Mutational analysis of a minibinder against a Bifidobacterium DUF6932 protein

The target is a DUF6932 family protein from an unclassified Bifidobacterium.

Target sequence: MTLPTLEEFRKLEVLPYTRPSDPLSCTEEDVEGLFLFSQQRKSIWRCFMDWQKRVLRLFGSARFWLNGSFVTIKENPHDIDVVVIVSRKSFREAITLHSTEFADLTTHNDSDGNRVQPCSGMVDSFITVEEPKILGYWDNLWSSVNTDKHYLSDGITRKRYLEVTPA

Starting minibinder sequence: QSSEEEDLIEDMLIELYLLEQLYISGNPAGVKFLEENFEEIKALREALKAALKKKDGKPSKEEMDQFEKLAEKFEKEFQ

Backbone model:
């Protein structure tokens, strides 16, 4: 399945859910062709691309799942939701040998308990390991539309999310 | 290279980190699990960090048992 056109997407409002659930594979050009339809989205994407380069420098290789209101018809999402998927070995090396850079690249709570997100809050990122049970939890979460999505038509409760391949 | 005991502590800390991410992401099951087990997870994380700083770098039997109980609860809730 390929990404819809913007005209089609405005009618769909979300990427259609599939059975079994899985991410829709795409390129960065595919995302740029469909999802940059507002200035806020362009700002988020620019920061995502810079952040993604830092992630790849830290881990060597990674898979990227994209979700959230950025992957819907919402005009001005506040951020893009990202799951970074790496090997357990590179995760261990990052958290033990590069912990400051690791923390800068992931959403976390600071010492006062405040939520901190990369890219001045424009990237909501979670770094995880490529293990079937863990990815199953993310897949289950990310194929659902939660009830606070007031910008979507009533009755939209399921959707698909993306896996983007870096260039 | 770390010793075998330090690798075990690090793996336990990694598992707690991955679990905590479900809470931060807003996953309803993760939020519920962490709310129900917050103090236990916090205490375990701090004890494991302290153990990692010591020369012997070994988790106690109590820490191992507590970790295993949390892991069992997690798998049961997220089947």
């Amino acid at each position: 399945m390929t990404l819809p056109t913007l005209e089609e997407f405005r009618k769909l409002e979300v990427l259609p859910y599939t059975r079994p659930s899985d991410p829709l594979s795409c390129t960065e050009e595919d995302v740029e062709g469909l999802f940059l339809f507002s200035q806020q989205r362009k700002s988020i994407w620019r920061c995502f691309m810079d952040w993604q380069k830092r992630v790849l420098r830290l881990f060597g290789s990674a898979r990227f799942w994209l979700n959230g209101s950025f992957v819907t018809i919402k005009e001005n999402p506040h951020d893009i939701d990202v799951v970074v998927i790496v090997s357990r070995k590179s995760f261990r090396e990052a958290i033990t040998l590069h912990s400051t850079e690791f923390a800068d690249l992931t959403t976390h709570n600071d010492s006062d308990g405040n939520r901190v997100q990369p890219c001045s809050g424009m990237v909501d990122s979670f770094i995880t390991v490529e293990e079937p049970k863990i990815l199953g939890y993310w897949d289950n979460l990310w194929s659902s539309v939660n009830t606070d999505k007031h910008y979507l038509s009533d009755g939209i409760t399921r959707k698909r999310y993306l896996e983007v391949t870096p260039a | 290279q770390s010793s075998e005991e330090e690798d075990l502590i690090e793996d336990m800390l990694i598992e707690l980190y991955l679990l905590e991410q479900l809470y931060i992401s807003g996953n309803p099951a993760g939020v519920k699990f962490l709310e129900e087990n917050f103090e236990e997870i916090k205490a375990l994380r701090e004890a494991l960090k302290a153990a990692l700083k010591k020369k012997d770098g070994k988790p106690s039997k109590e820490e191992m048992d507590q970790f295993e109980k949390l892991a069992e609860k997690f798998e049961k809730e997220f089947q």

All structures and binding outcomes described here are computed predictions, not measurements.

The first step, E15D in helix 1 of the binder, makes the modelled interaction stronger. E15 forms a salt bridge with target R88 but lies close to the like charge of target E131. The shorter aspartate keeps the bridge without that close approach, which probably relieves repulsion. D15 is carried into the parent sequence, the best design so far and the basis for the next comparison.

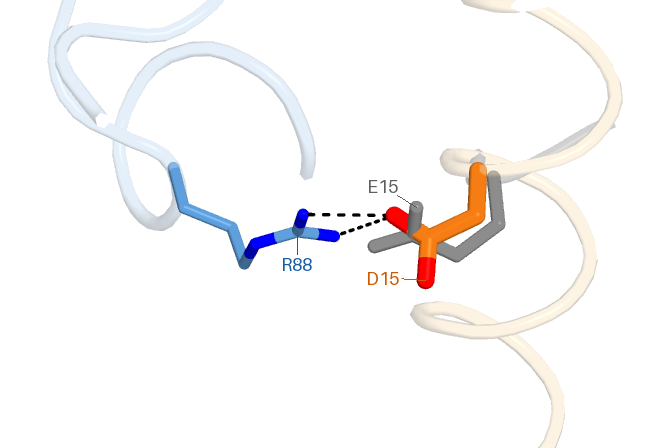
E15D beside target R88, with the old side chain in gray, the new one in orange and the target in blue. In every panel, a dashed line is a polar contact in that particular model; the text follows the consensus of the predictions, so the two can differ.

With I14M+L18E, the design is a far poorer predicted binder, and both mutations are dropped. In the parent, I14 rests against target F91 and R92, and L18 against target F91, T128 and V129. The mutant cannot be placed reliably, so its contacts are unknown. Burying a carboxylate in the largely nonpolar site of L18 is a plausible cause, although M14 may contribute.

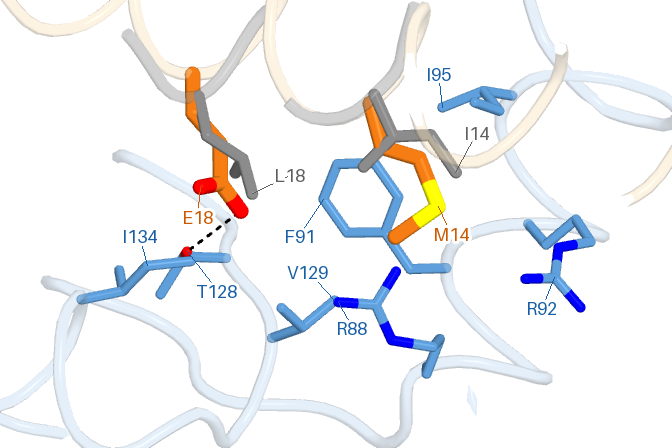
I14M+L18E among target R88, F91, R92, I95, T128, V129 and I134.

Y17Q+Q21R also scores far below the parent sequence and is discarded. On helix 1, Y17 covers target F91, I95 and F102, while Q21 lies against target F126 and hydrogen bonds to the backbone of target I127. Again no dependable bound structure emerges. Glutamine may cover the hydrophobic patch poorly, or arginine may be too long and charged for the site beside it.

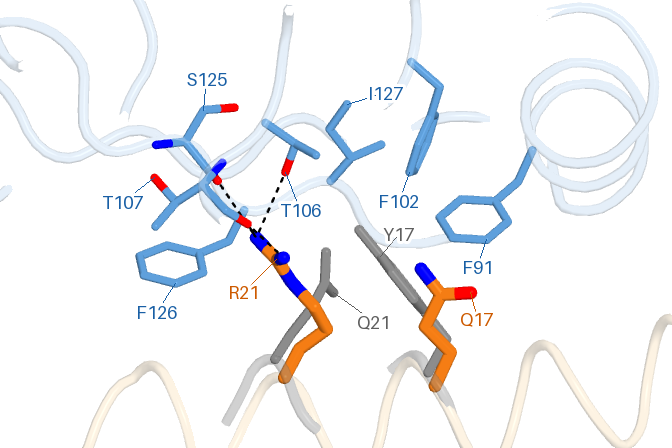
Y17Q+Q21R with target F91, F102, T106, F126 and I127.

The next step, I14V+Y17V, gives a design predicted to bind more tightly, and both valines enter the parent sequence. V14 retains target F91 and R92 and adds R88 and I95, while V17 touches target F91, I95 and F102 as the tyrosine did. Elsewhere, binder L13 reaches target I95, L22 meets target I134, and N27 hydrogen bonds to the backbone of target Y137. In helix 3, F74 leaves target Y137 and E75 loses its salt bridge to target K133. Smaller nonpolar side chains may let helix 1 settle more snugly, though neither valine can be credited alone.

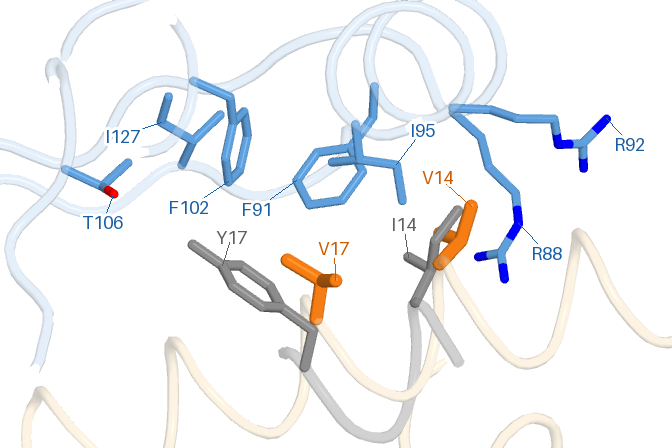
I14V+Y17V facing target R88, F91, R92, I95 and F102.

L13F+N27M is expected to be a much weaker binder and is not retained. F13 in helix 1 touches target I95, as leucine did. In the loop after that helix, M27 still lies against target Y137 and L141, but the hydrogen bond to the Y137 backbone is gone. V14 also loses target R88 and L22 loses target I134, although E75 regains target K133. Removing the asparagine amide may release an anchor for the loop, but this cannot be separated from the added bulk of F13.

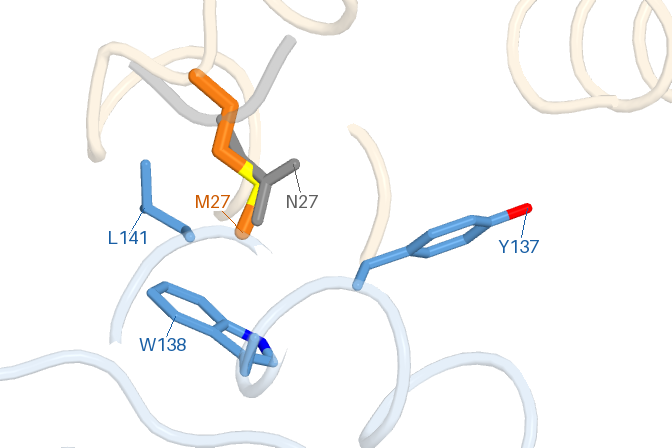
N27M next to target Y137, W138 and L141.

The modelled interaction also gets much weaker with Q21F+N27W, so the parent stands. F21 spreads across target F91, F102, T106, F126 and I127, but its ring cannot make glutamine's hydrogen bond to the I127 backbone. W27 keeps only target L141, giving up both packing and hydrogen bonding with target Y137. L13 and V17 part from target I95 and L22 from target I134, while F74 returns to target Y137. Extra aromatic surface appears to be a poor exchange for amides that pair with the target backbone.

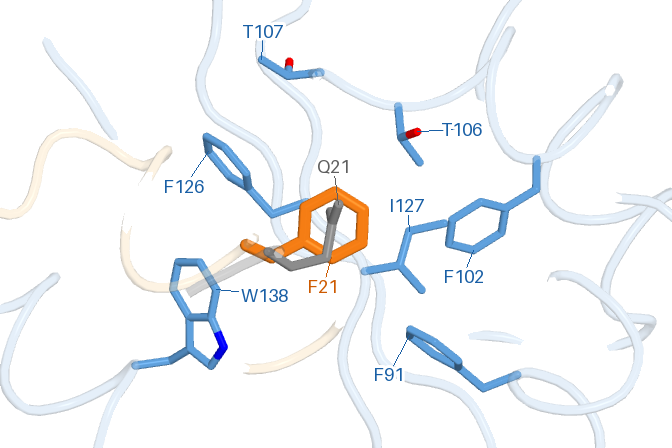
Q21F among target F91, F102, T106, F126, I127 and W138.

I24Q, near the end of helix 1, leaves predicted binding about the same and is not adopted. Glutamine loses isoleucine's contact with target T107 but keeps target H108 and F126, and the binder backbone still hydrogen bonds to target R115. F74 and E75 recover their starting contacts as L13 and L22 disengage. The position may tolerate a polar residue because its hydrogen bond comes from the main chain.

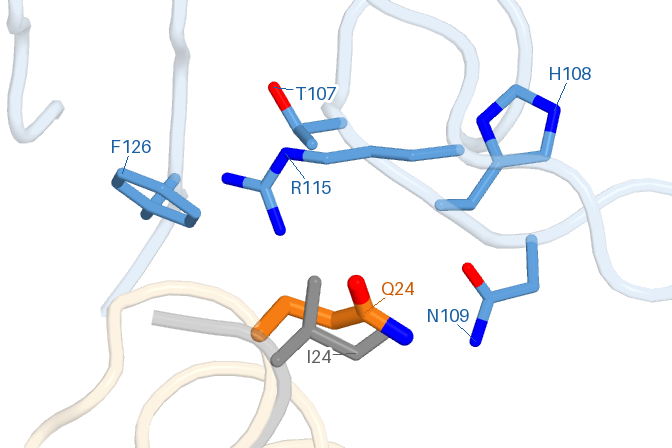
I24Q with target T107, H108, N109, R115 and F126.

E10Q+F78W scores about level with the parent sequence, which is kept. In helix 1, Q10 preserves the contact with target R92 and adds target T96. In helix 3, W78 stays on target Y137 but loses the packing and main-chain hydrogen bond that F78 makes with target I134. L13 and V17 slip off target I95 and L22 off target I134, while F74 gains target Y137. The contacts do not explain why these losses cost so little.

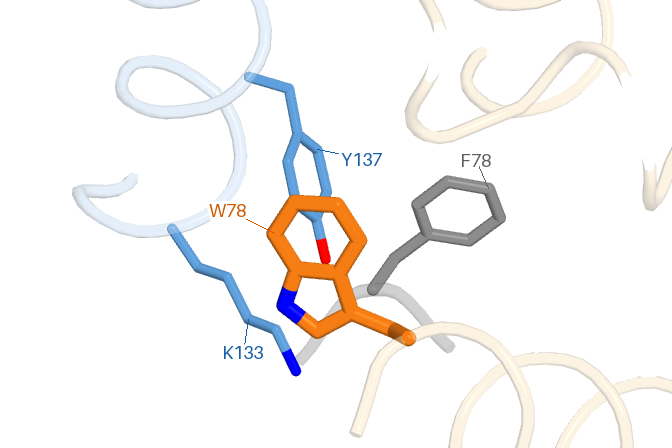
F78W near target K133 and Y137, with the old binder superimposed on the new pose.

The single mutation L18K gives a far poorer predicted binder and is rejected. L18 sits among target F91, T128, V129 and I134, whereas the lysine variant has no reliable placement on the target. This isolates position 18 as sensitive. Together with the earlier pair containing L18E, it suggests that the site needs a nonpolar side chain and cannot repay the cost of stripping water from a charge of either sign.

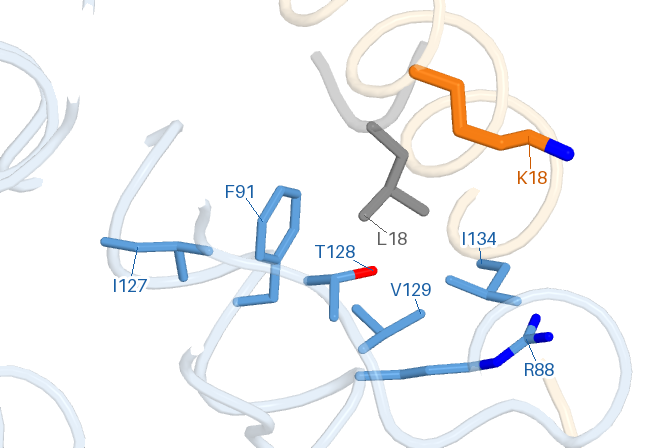
L18K surrounded by target F91, I127, T128, V129 and I134.

Q21Y+Q79E is predicted to bind more weakly and is set aside. Y21 contacts target F102, T106, F126 and I127, and it hydrogen bonds to T106 instead of the I127 backbone. L13 loses target I95 and V17 loses both I95 and F102, perhaps because the ring displaces the helix, while F74 picks up target Y137. At the binder's C terminus, Q79 touches target E131, but E79 has no persistent partner. Repulsion between these glutamates could share responsibility.

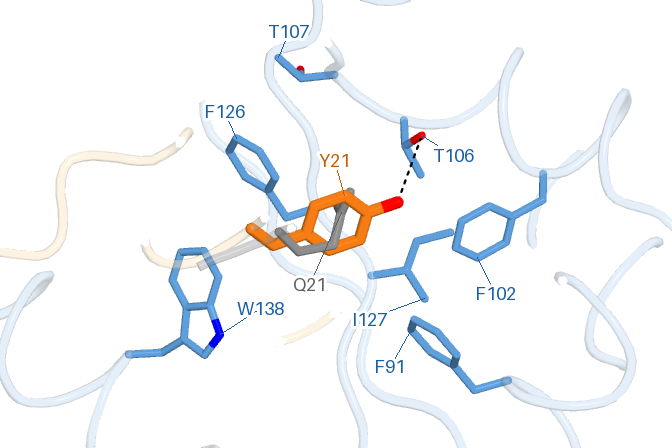
Q21Y with target F91, F102, T106, F126, I127 and W138.

V17Y+Q21L likewise scores below the parent sequence and is not carried forward. The restored tyrosine touches target F91 and F102 but misses I95. L21 fits against target F126, T128 and W138, with no hydrogen bond to target I127. Also lost are the contacts of L13 with target I95, V14 with target R88 and L22 with target I134, all of which arrived with the valine pair. Renewed bulk at position 17 and the missing amide at position 21 are both plausible causes.

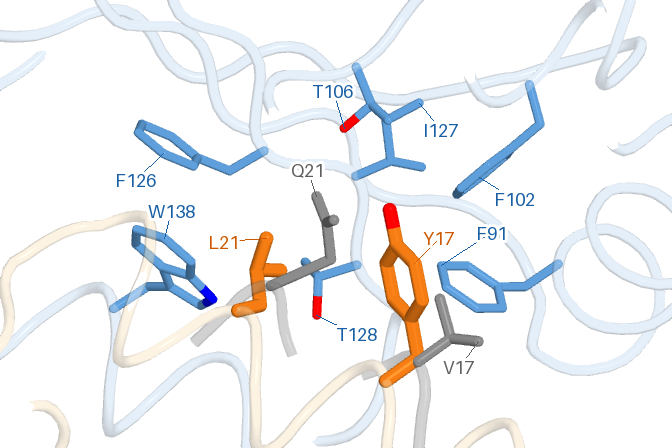
V17Y+Q21L against target F91, F102, F126, I127, T128 and W138.

I24Y makes no appreciable difference to the modelled interaction, so isoleucine stays. Tyrosine keeps the contacts with target T107, H108, R115 and F126, and it both touches target N109 and hydrogen bonds to its backbone. F74 and E75 re-engage, but L13 and L22 lose their contacts and Q21 leaves target F126. The local gain may be offset by these losses along helix 1.

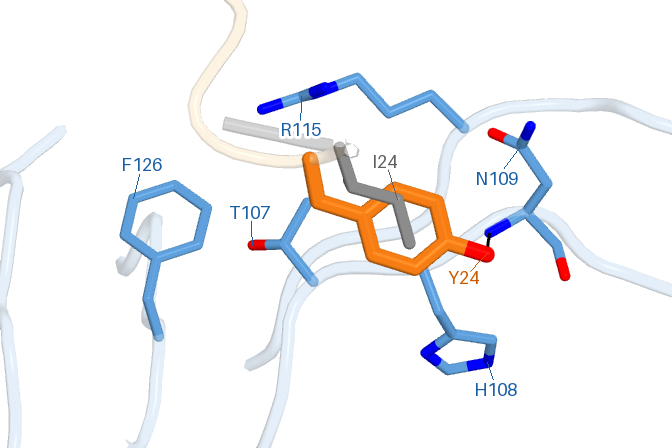
I24Y beside target T107, H108, N109, R115 and F126.

Predicted binding is essentially unchanged by K76E in helix 3, and the mutation is not kept. Either residue hydrogen bonds to target K133 through its own backbone. The glutamate forms no salt bridge with that lysine, which probably explains why reversing the charge achieves so little.

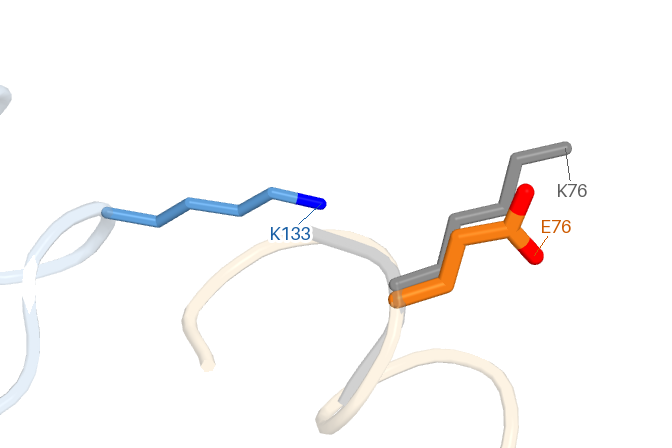
K76E next to target K133.

Q79M, too, is expected to bind about as well as the parent sequence, which retains glutamine. The terminal residue exchanges a contact with target E131 for one with target K133. This is consistent with a mobile chain end that contributes little through either partner.

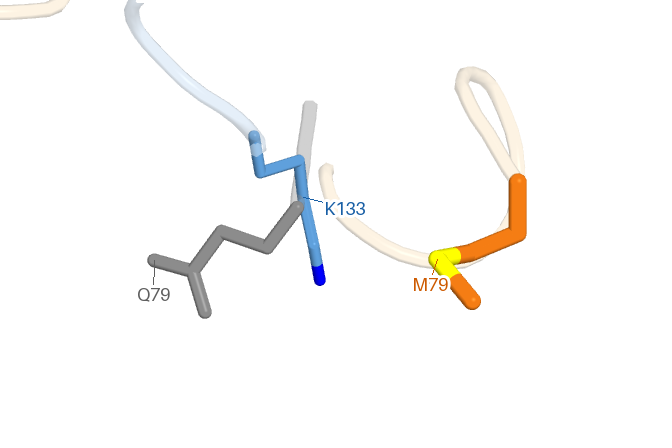
Q79M near target K133, with the old binder overlaid on the new pose.

V14A+E77A scores on a par with the parent, and neither alanine is adopted. A14 keeps target F91 but no longer reaches R88, R92 or I95, and A77 in helix 3 gives up the hydrogen bond to target Y137. L13 and L22 lose their contacts as well. Meanwhile, binder D7 and D11 move against target R92 and F74 against target Y137, which may compensate. A small side chain at position 14 thus seems acceptable, at least in this pairing.

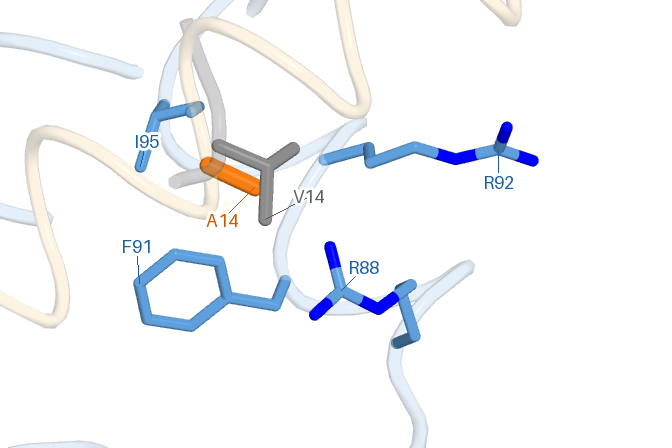
V14A facing target R88, F91, R92 and I95.

With D11E+I24L, the modelled interaction gets stronger, and both helix 1 mutations are kept. D11 forms a salt bridge with target R92 alone, whereas the longer E11 bridges to target R88 as well. L24 maintains the main-chain hydrogen bond to target R115 but loses isoleucine's packing against target T107, H108 and F126. Since earlier substitutions at position 24 are neutral, the added charge pairing is the likelier cause, although no variant isolates it.

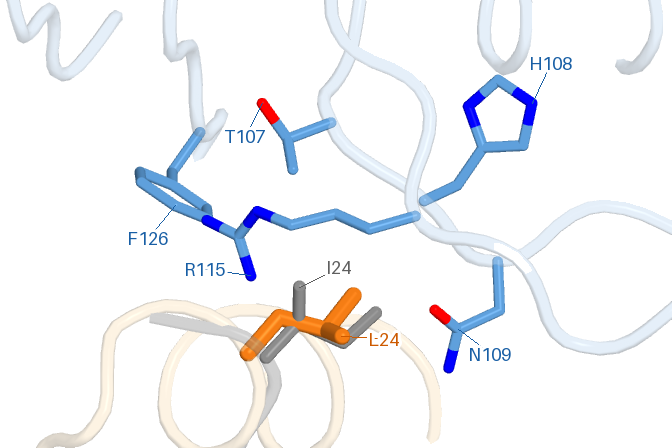
I24L with target T107, H108, N109, R115 and F126.

The best design overall carries D11E+I14V+E15D+Y17V+I24L. It is a far better predicted binder than the starting sequence, and its interface is modelled with confidence.

Final sequence: QSSEEEDLIEEMLVDLVLLEQLYLSGNPAGVKFLEENFEEIKALREALKAALKKKDGKPSKEEMDQFEKLAEKFEKEFQ

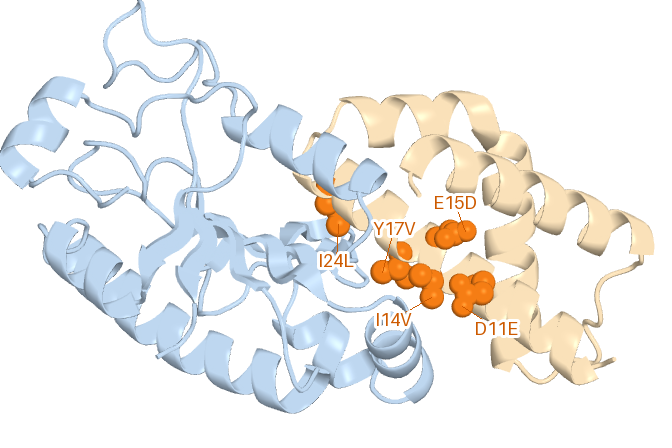
The final complex, with the target in pale blue, the binder in pale orange and side chains that differ from the start as orange spheres.

For this target, the predictions favor an interface carried mainly by helix 1. Its center is compact and nonpolar, with V14 and V17 over the patch formed by target F91, I95 and F102, and L18 among target F91, T128, V129 and I134. On one side, binder D7, E10, E11 and D15 pair with target R88 and R92. Length appears to matter for these acids, since glutamate at position 11 reaches both arginines and aspartate at position 15 stays clear of target E131. On the other side, the amides of Q21 and N27 hydrogen bond to the target backbone at I127 and Y137, while L22 and S25 lie against target W138.

The predictions disfavor charge at position 18 and suggest avoiding bulk at position 17. Every design that replaces Q21 or N27 also scores lower, although each carries another mutation, so these amides are best preserved. Position 24 and the binder's C-terminal residues tolerate the substitutions tried and appear to offer the most freedom for variation.